# Reading the interface of a minibinder against a sulfatase-modifying factor enzyme-like domain

The target is a sulfatase-modifying factor enzyme-like domain-containing protein from Planctomycetaceae, and the binder is a miniprotein of 63 residues.

Target sequence: MSKFIRESAVTLPEQLTLPLSSEVSMEFRLIQPGRFRMGSRDGDSNEQPVHLVEITHRYYMGIYPVTQEQFTVWTESEGFDHENEFPGNPHHPAENIRWNEARDFCEWWAREHQSHLPPGLIAGLPSEAEWEYACRAGTETEYHTGDGAAALSAVGWFAENSESKTHPVGEKLPNDFGLYDMHGNVWEWCSDAIDANAYRKRVAGARDPGVKASDIGKSEEDAYRVLRGGSWNFSEWWCRAAYRNWRKPVIRYWDRGFRVCLFLGPCPDEPDSTEAESEPVPGDGVRREAETQSQGTGGDAAEVNLSESHFPSRSDGTQF

Starting binder: VSKETLLKKHREVMGVFQEVVDKYDFGKAEIRQMEKEGFDYLEENFEEEEVDEEEVREIFLSV

Backbone model:
């Protein structure tokens, strides 16, 4: 039930370049709301059913994964070192990133640039649905350029073409939304906790879906988090737009990074916005990521079938 | 564990994977599962300096 009433109150350029420091910036594309078919018919069981998702809001998405030079601005500001496995070119994606660190970067980033943003923008990780919507950019194929490894080779770095390493961002072709490296290079953290059954709960469709840790009876620290897009060391199957990966939020590894999104929160002076989405409270302090509901870490409860999310995909556990 | 060690381990595990795939006539779903098992092994054992190739082979063959 979201509305786009914010457009008239906030001017949103189609492209946005924001400084992280005097010499380092981050580029964003405005993603328009829309509908798409999420999942795959022929993929793992957790990618099924294919279901209609409506993204009801505009948001900015970084046109690249966060680069090593961009991440270094944060780590130097916080007084710690971060070790990438593929250093050298500062435009390689940052990797060895824990989910927690990706969230902390976004919180820090929003605070550092709040005075230069239209009022109400909040930095955060994309939801899994926002990620897949932006990755597909209107397509329903395995990769936004088509099906098969040849289509992937035009747009992504994966096991067959990466030479066993990450590559500088933006060297492959972008999708129709102007986003790069949505397939391959590094896995990208999303905000969602993994729920292998989420799509079955959405067979009738969903508006702005997302899975919070509390939805699966986990704390923020314990919930396994979604990774999307595949990476330089995985074959083409794992790099499909629909493929869902997950890992513990505290584990770093050389194949995963993230990209930043900027979200509009409710303007305090605008009409009541409770009718659609959770109500982001402007006074929630500086933790302004789209986490108006993130504090819902609740009891323990039904452990997602995540005991399988560490090993062979539970999608294959369907041993049909 | 150094990058060089991680790359060596990756090559060893994926080498055993390819050996098994080449030697037997597995279906596509089984091959995908084996590949995932290899990636999971590497991540779960990233602190180890060595790969136990026989253990890895047994993991693949038990898919």
């Amino acid at each position: 039930m979201s509305k786009f009433i914010r457009e008239s109150a906030v001017t949103l350029p189609e492209q946005l370049t924001l400084p992280l420091s005097s010499e380092v910036s981050m580029e964003f594309r405005l993603i328009q709301p829309g509908r798409f078919r999420m999942g795959s018919r022929d993929g793992d069981s957790n990618e099924q059913p294919v279901h209609l998702v409506e993204i009801t809001h505009r948001y900015y998405m970084g046109i690249y994964p966060v680069t090593q030079e961009q991440f270094t601005v944060w780590t130097e500001s916080e007084g710690f070192d971060h070790e990438n496995e593929f250093p050298g070119n500062p435009h390689h994606p940052a990797e060895n990133i824990r989910w927690n660190e990706a969230r902390d970067f976004c919180e820090w980033w929003a605070r550092e640039h709040q005075s230069h943003l239209p009022p109400g923008l909040i930095a955060g990780l994309p939801s899994e649905a926002e990620w897949e919507y932006a990755c597909r950019a209107g397509t329903e194929t395995e990769y936004h350029t088509g099906d098969g490894a040849a289509a992937l080779s035009a747009v992504g770095w994966f096991a067959e073409n990466s030479e066993s390493k990450t590559h500088p961002v933006g060297e492959k072709l972008p999708n129709d939304f102007g986003l790069y490296d949505m397939h391959g290079n590094v896995w990208e953290w999303c905000s969602d906790a993994i729920d292998a059954n989420a799509y079955r709960k959405r067979v009738a469709g969903a508006r702005d879906p997302g899975v919070k840790a509390s939805d699966i009876g986990k704390s923020e620290e314990d919930a396994y988090r979604v990774l999307r897009g595949g990476s330089w060391n995985f074959s083409e199957w794992w790099c499909r737009a629909a493929y869902r990966n997950w890992r513990k939020p505290v584990i770093r590894y050389w194949d995963r990074g993230f990209r930043v999104c900027l979200f509009l929160g409710p303007c305090p002076d605008e009409p009541d916005s409770t009718e659609a989405e959770s109500e982001p409270v402007p006074g929630d302090g500086v933790r302004r990521e789209a986490e108006t509901q993130s504090q819902g870490t609740g009891g323990d409860a039904a452990e997602v079938n995540l005991s399988e999310s560490h090993f062979p995909s539970r999608s294959d556990g369907t041993q049909f | 564990v150094s990058k060089e060690t991680l790359l060596k381990k990756h090559r060893e595990v994926m080498g055993v994977f390819q050996e098994v795939v080449d030697k037997y006539d597995f279906g596509k779903a089984e091959i995908r599962q084996m590949e995932k098992e290899g990636f999971d092994y590497l991540e779960e054992n990233f602190e180890e300096e060595e790969v136990d190739e026989e253990e890895v082979r047994e993991i693949f063959l038990s898919v």

All structures and binding outcomes here come from computation, and none has been measured in an experiment.

The starting design lays two helices across a surface made mostly of loops. From the first helix, Leu6, Leu7 and His10 gather around the target's Trp254, while Lys3 reaches the target's Glu85 and Phe86. The second helix runs from the target's Trp237 and Trp238, past Asn233 and Phe234, to Arg247 and Arg256, where the binder's Asp40 and Glu43 supply salt bridges. In the loop beyond, the binder's Phe46 rests on the target's Tyr253.

Each variant carries one swap and is compared with the current lead, the best design up to that point, which is initially the starting design.

## p.Glu37Lys

The binder's Glu37, in the second helix, has no stable contact with the target. When lysine reverses its charge, predicted binding is essentially unchanged. Lys37 finds no lasting partner either, which probably explains the indifference, and the swap is not kept.

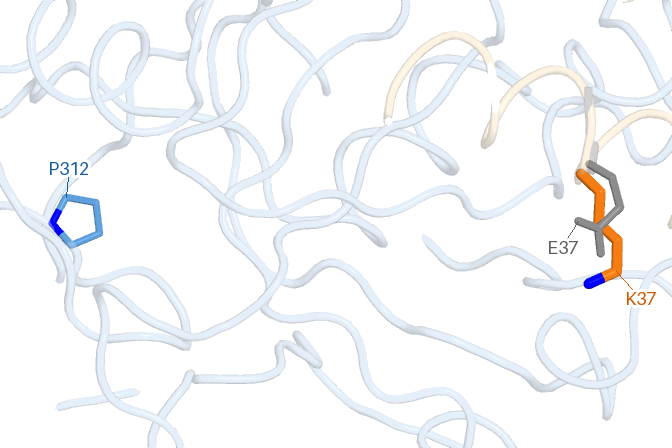
The p.Glu37Lys swap near the target's Pro312, with the old side chain gray, the new one orange and target residues blue. Dashes in these pictures mark polar contacts in a single prediction; some don't hold up in repeat predictions, and the text doesn't count them.

## p.Lys36Gln

The binder's Lys36 lies against the target's Trp238, close to the like charge of Arg247. Glutamine removes the positive charge and is predicted to weaken binding sharply. The variant has no reliable docked position, so its contacts cannot be read. Lysine's long chain and terminal charge both suit an aromatic ring, and their loss may outweigh any relief from repulsion. Lys36 stays.

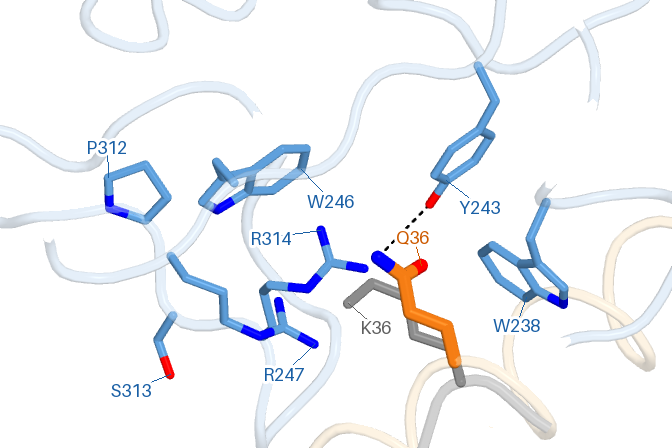
The p.Lys36Gln swap, with target residues including Trp238, Trp246 and Arg247.

## p.Lys36Glu

Glutamate now replaces the same lysine, putting a negative charge where the binder meets the target's Trp238 and approaches Arg247. This variant is predicted to bind far worse, and its placement is also uncertain. A possible pairing with the arginine does not rescue it. Both results suggest that what lysine offers the tryptophan matters more than the neighboring charge, and the lead is unaltered.

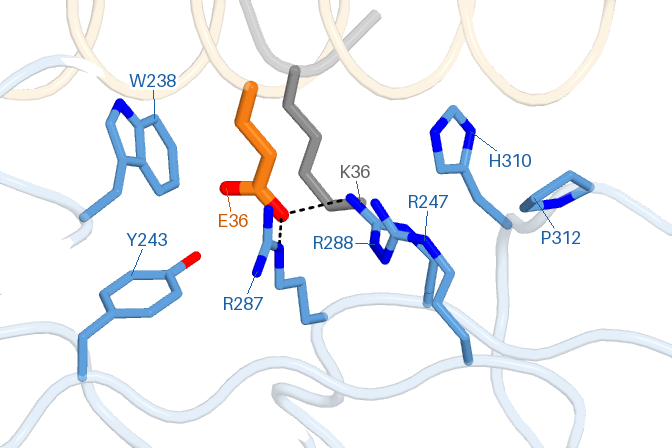
The p.Lys36Glu swap, with target residues including Trp238, Tyr243 and Arg247.

## p.Glu37Arg

This variant gives arginine to binder position 37, where glutamate has no regular target partner. Predicted affinity stays about level. The binder shifts, but Arg37 still forms no persistent contact, so charge here seems to matter little. Glu37 is retained.

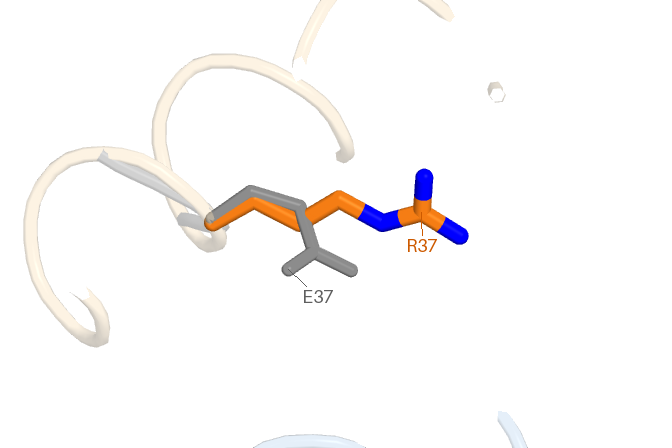
The p.Glu37Arg swap, with the old binder laid onto the new pose and no target residue near enough to draw.

## p.Arg32Met

The binder's Arg32, in the second helix, rests against the target's Trp237. Methionine, similarly flexible but uncharged, is predicted to diminish binding greatly. No dependable arrangement of the complex emerges. Arginine's flat, charged end can stack on a tryptophan ring, and a plain hydrophobic chain may be a poor substitute. The swap is dropped.

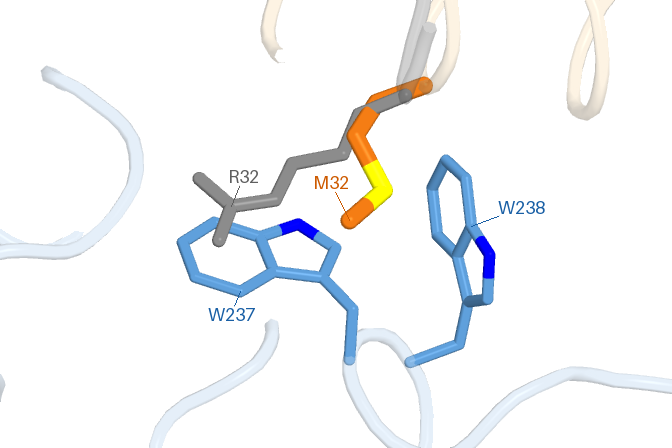
The p.Arg32Met swap beside the target's Trp237 and Trp238.

## p.Arg32Ser

Here a small, polar serine takes over from the arginine that covers the target's Trp237. Predicted affinity falls steeply, and the binder cannot be placed with confidence. Serine probably lacks both the reach and the flat surface to cover the ring. The starting design remains the current lead.

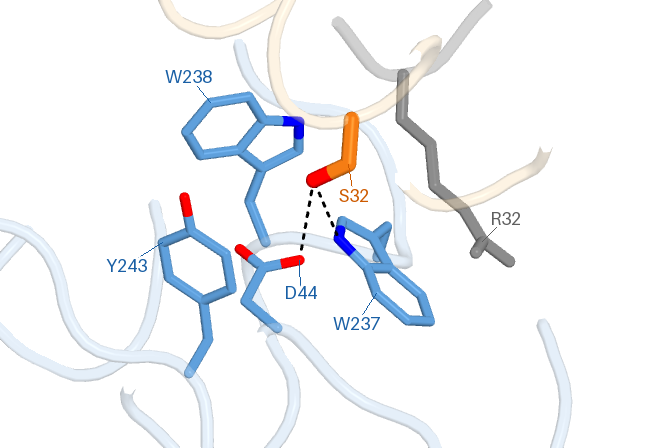
The p.Arg32Ser swap, with the target's Asp44, Trp237, Trp238 and Tyr243.

## p.Lys3Leu

Near the start of the first helix, the binder's Lys3 hydrogen-bonds to the backbone of the target's Glu85 and leans on Phe86. With leucine in its place, predicted binding is improved. Leu3 gives up the hydrogen bond but touches both Phe86 and Trp254. A branched hydrocarbon bridging two aromatic rings is apparently worth more than the polar link. This variant becomes the current lead.

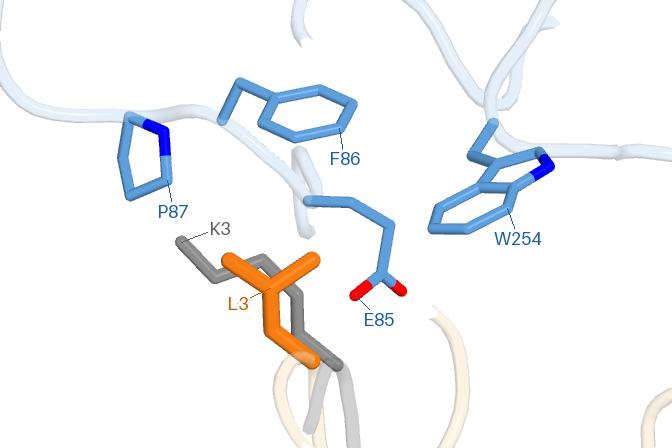
The p.Lys3Leu swap among the target's Glu85, Phe86, Pro87 and Trp254.

## p.Leu6Lys

One turn along the helix, the binder's Leu6 sits against the target's Glu85 and Trp254 in the current lead. Lysine here is predicted to boost binding substantially.

Lys6 keeps both contacts and adds a salt bridge to Glu85. The binder also resettles: its Leu7 reaches the target's Phe86, its Phe46 meets Glu85, and its Glu43 gains a backbone hydrogen bond with Tyr253. Lysine probably fits because its hydrocarbon stem can do leucine's job while its tip pairs with the acid. The swap joins Leu3 in the current lead.

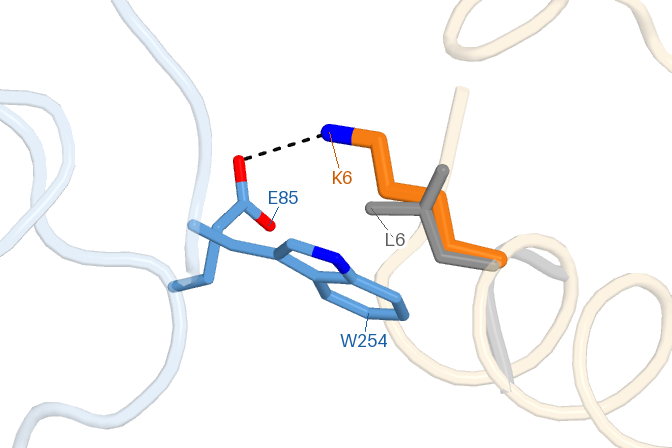
The p.Leu6Lys swap beside the target's Glu85 and Trp254, with the old binder laid onto the new pose.

## p.Asp40Gln

The binder's Asp40, in the second helix, forms a salt bridge with the target's Arg247. Neutral glutamine leaves predicted binding much as it was. Gln40 holds no regular contact, the binder moves, and the backbone hydrogen bond between its Glu43 and the target's Tyr253 disappears. The salt bridge may be dispensable because Glu43 also pairs with Arg247. With no clear gain, Asp40 stays.

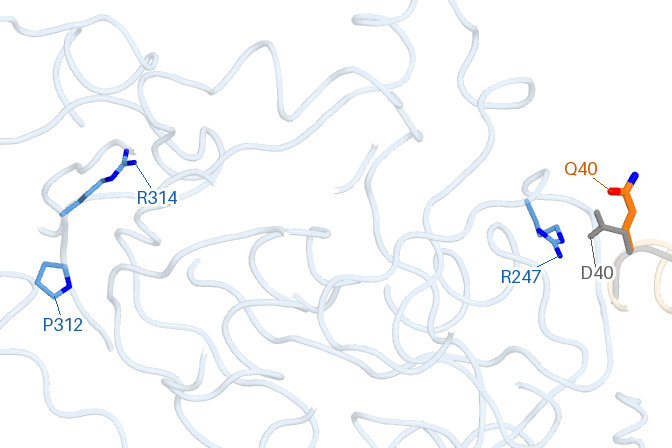
The p.Asp40Gln swap, with the target's Arg247, Pro312 and Arg314.

## p.Glu43Asp

The binder's Glu43 bridges the target's Arg247 and Arg256, lies against Arg247 and Tyr253, and has the backbone hydrogen bond with Tyr253. Aspartate, one carbon shorter, is predicted to bind worse.

Asp43 keeps both salt bridges and still touches Tyr253, but loses the hydrogen bond and the close fit against Arg247. As the binder shifts, its Leu7 leaves the target's Phe86, and its Lys36 meets Trp246 and nears the like-charged Arg247. The shorter acid probably reaches its partners at a cost to the fit elsewhere. Glu43 is kept.

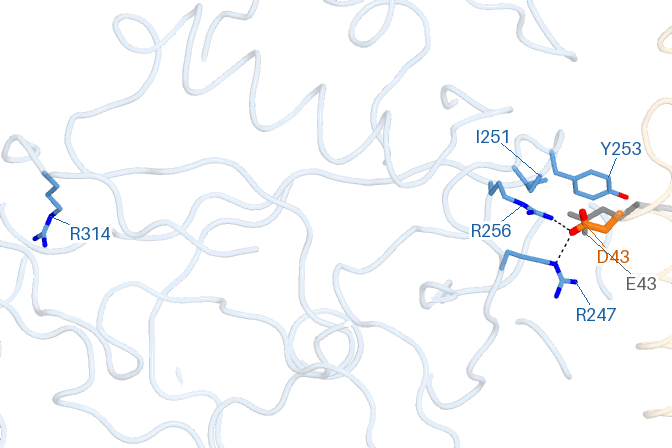
The p.Glu43Asp swap, with target residues including Arg247, Tyr253 and Arg256.

## p.Lys6Pro

Proline replaces the binder's Lys6, which contacts the target's Trp254 and forms a salt bridge with Glu85. Predicted binding is severely reduced. Pro6 touches only Trp254, and the displaced binder loses the contacts of its Leu3 with Trp254 and its Phe46 with Glu85, along with the Glu43 backbone hydrogen bond. Proline cannot pair with the acid and, lacking an amide hydrogen, may also distort the helix. The lead keeps Lys6.

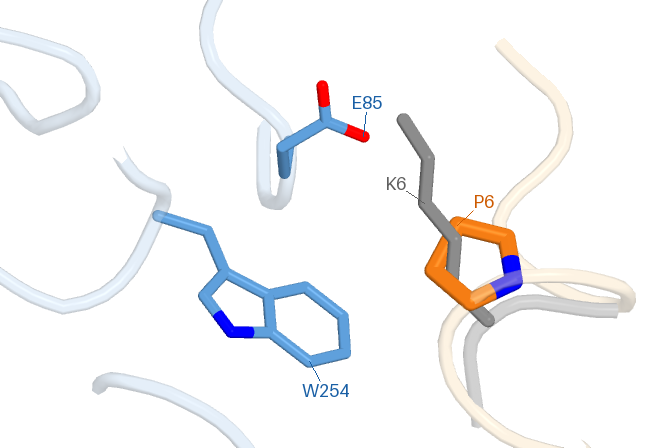
The p.Lys6Pro swap beside the target's Glu85 and Trp254.

## p.Arg32His

In this variant histidine replaces the binder's Arg32, the partner of the target's Trp237. Predicted binding is about the same. The binder adjusts, and His32 still lies on the tryptophan. Histidine shares with arginine a flat, nitrogen-containing group that methionine and serine lack, which may explain the tolerance. However, those two were tried in the starting design, and the current lead may simply be more forgiving. Arg32 remains.

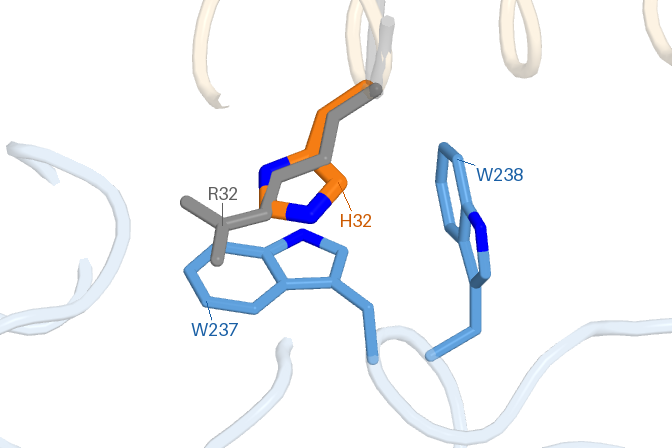
The p.Arg32His swap beside the target's Trp237 and Trp238.

## p.Phe39Trp

In the current lead, the binder's Phe39 nestles against the target's Phe234 and Trp238. Enlarging it to tryptophan is predicted to weaken binding. Trp39 touches Asn233 and Phe234 but no longer Trp238, which the binder's Arg32 now reaches, and the Glu43 backbone hydrogen bond is lost. The larger ring seems to nudge the helix into a poorer position, and it is not adopted.

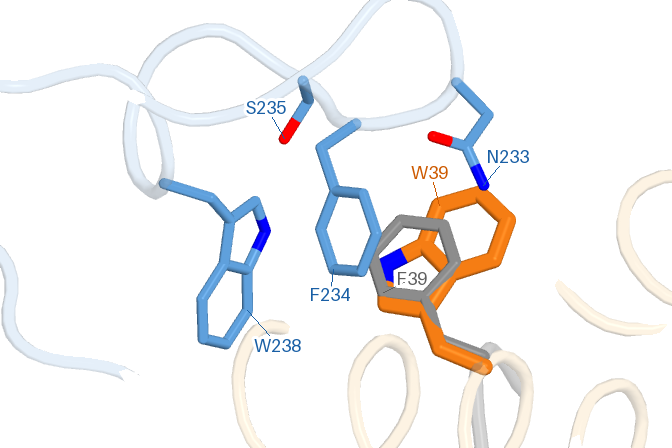
The p.Phe39Trp swap among the target's Asn233, Phe234, Ser235 and Trp238.

## p.Leu42Phe

The binder's Leu42, in the second helix, only grazes the target's Tyr253. With phenylalanine there, predicted affinity falls a long way. Phe42 does press on Tyr253 and Trp254, but the Glu43 backbone hydrogen bond and the contact of the binder's Phe46 with the target's Glu85 both vanish. The ring may crowd its neighbors, although the contacts do not fully account for so large a drop. Leu42 stays.

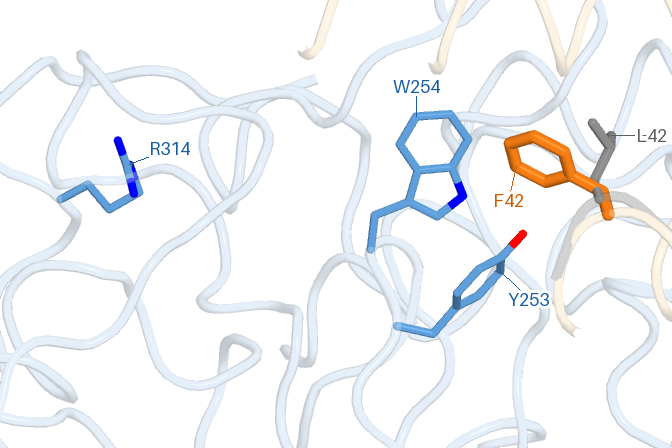
The p.Leu42Phe swap, with the target's Tyr253, Trp254 and Arg314.

## p.Phe39Gln

Glutamine replaces the binder's Phe39, putting an amide where a ring meets the target's Phe234 and Trp238. The variant is predicted to bind better.

Gln39 still touches Phe234 and hydrogen-bonds to both the backbone and the side chain of Asn233. The binder shifts, and its Glu35 gains a hydrogen bond to the backbone of the target's Ser235. Despite its aromatic surroundings, this loop offers polar groups that a slender amide can probably satisfy better than either large ring. The variant becomes the current lead.

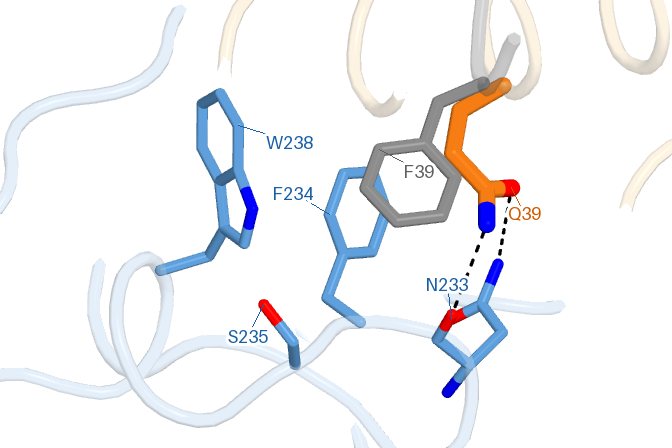
The p.Phe39Gln swap among the target's Asn233, Phe234, Ser235 and Trp238.

## The resulting design

The best design overall is p.Lys3Leu + p.Leu6Lys + p.Phe39Gln. It is predicted to bind far better than the starting design, and its interface is modelled with confidence.

Final binder: VSLETKLKKHREVMGVFQEVVDKYDFGKAEIRQMEKEGQDYLEENFEEEEVDEEEVREIFLSV

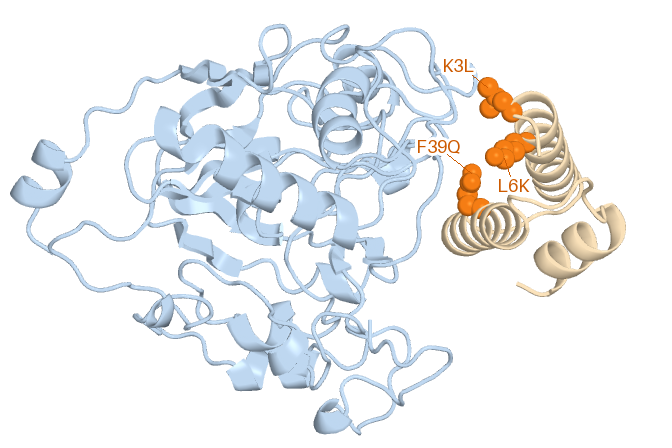
The whole final complex, with the target pale blue, the binder pale orange and the side chains that differ from the start shown as orange spheres.

## What this target wants from a binder

Along the binder's first helix, the predictions favor hydrophobic cover for the target's Phe86 and Trp254, with leucine at position 3 and a lysine at position 6 that also pairs with Glu85. The binder's Leu7, His10 and Phe46 complete this patch, though they were never varied.

Along the second helix, they favor a flat arginine or histidine at position 32 against the target's Trp237, and lysine at 36 against Trp238. Position 39 does best with glutamine, which hydrogen-bonds to the Asn233 loop beside the untested Glu35. Position 43 prefers the full reach of glutamate for the target's Arg247, Arg256 and Tyr253. Charge seems to matter little at binder positions 37 and 40.

The swaps predicted to cost binding are proline at 6, methionine or serine at 32, glutamine or glutamate at 36, a shorter acid at 43, and extra aromatic bulk at 39 or 42. Even on this ring-rich surface, the predictions favor side chains matched in length and polarity over larger ones.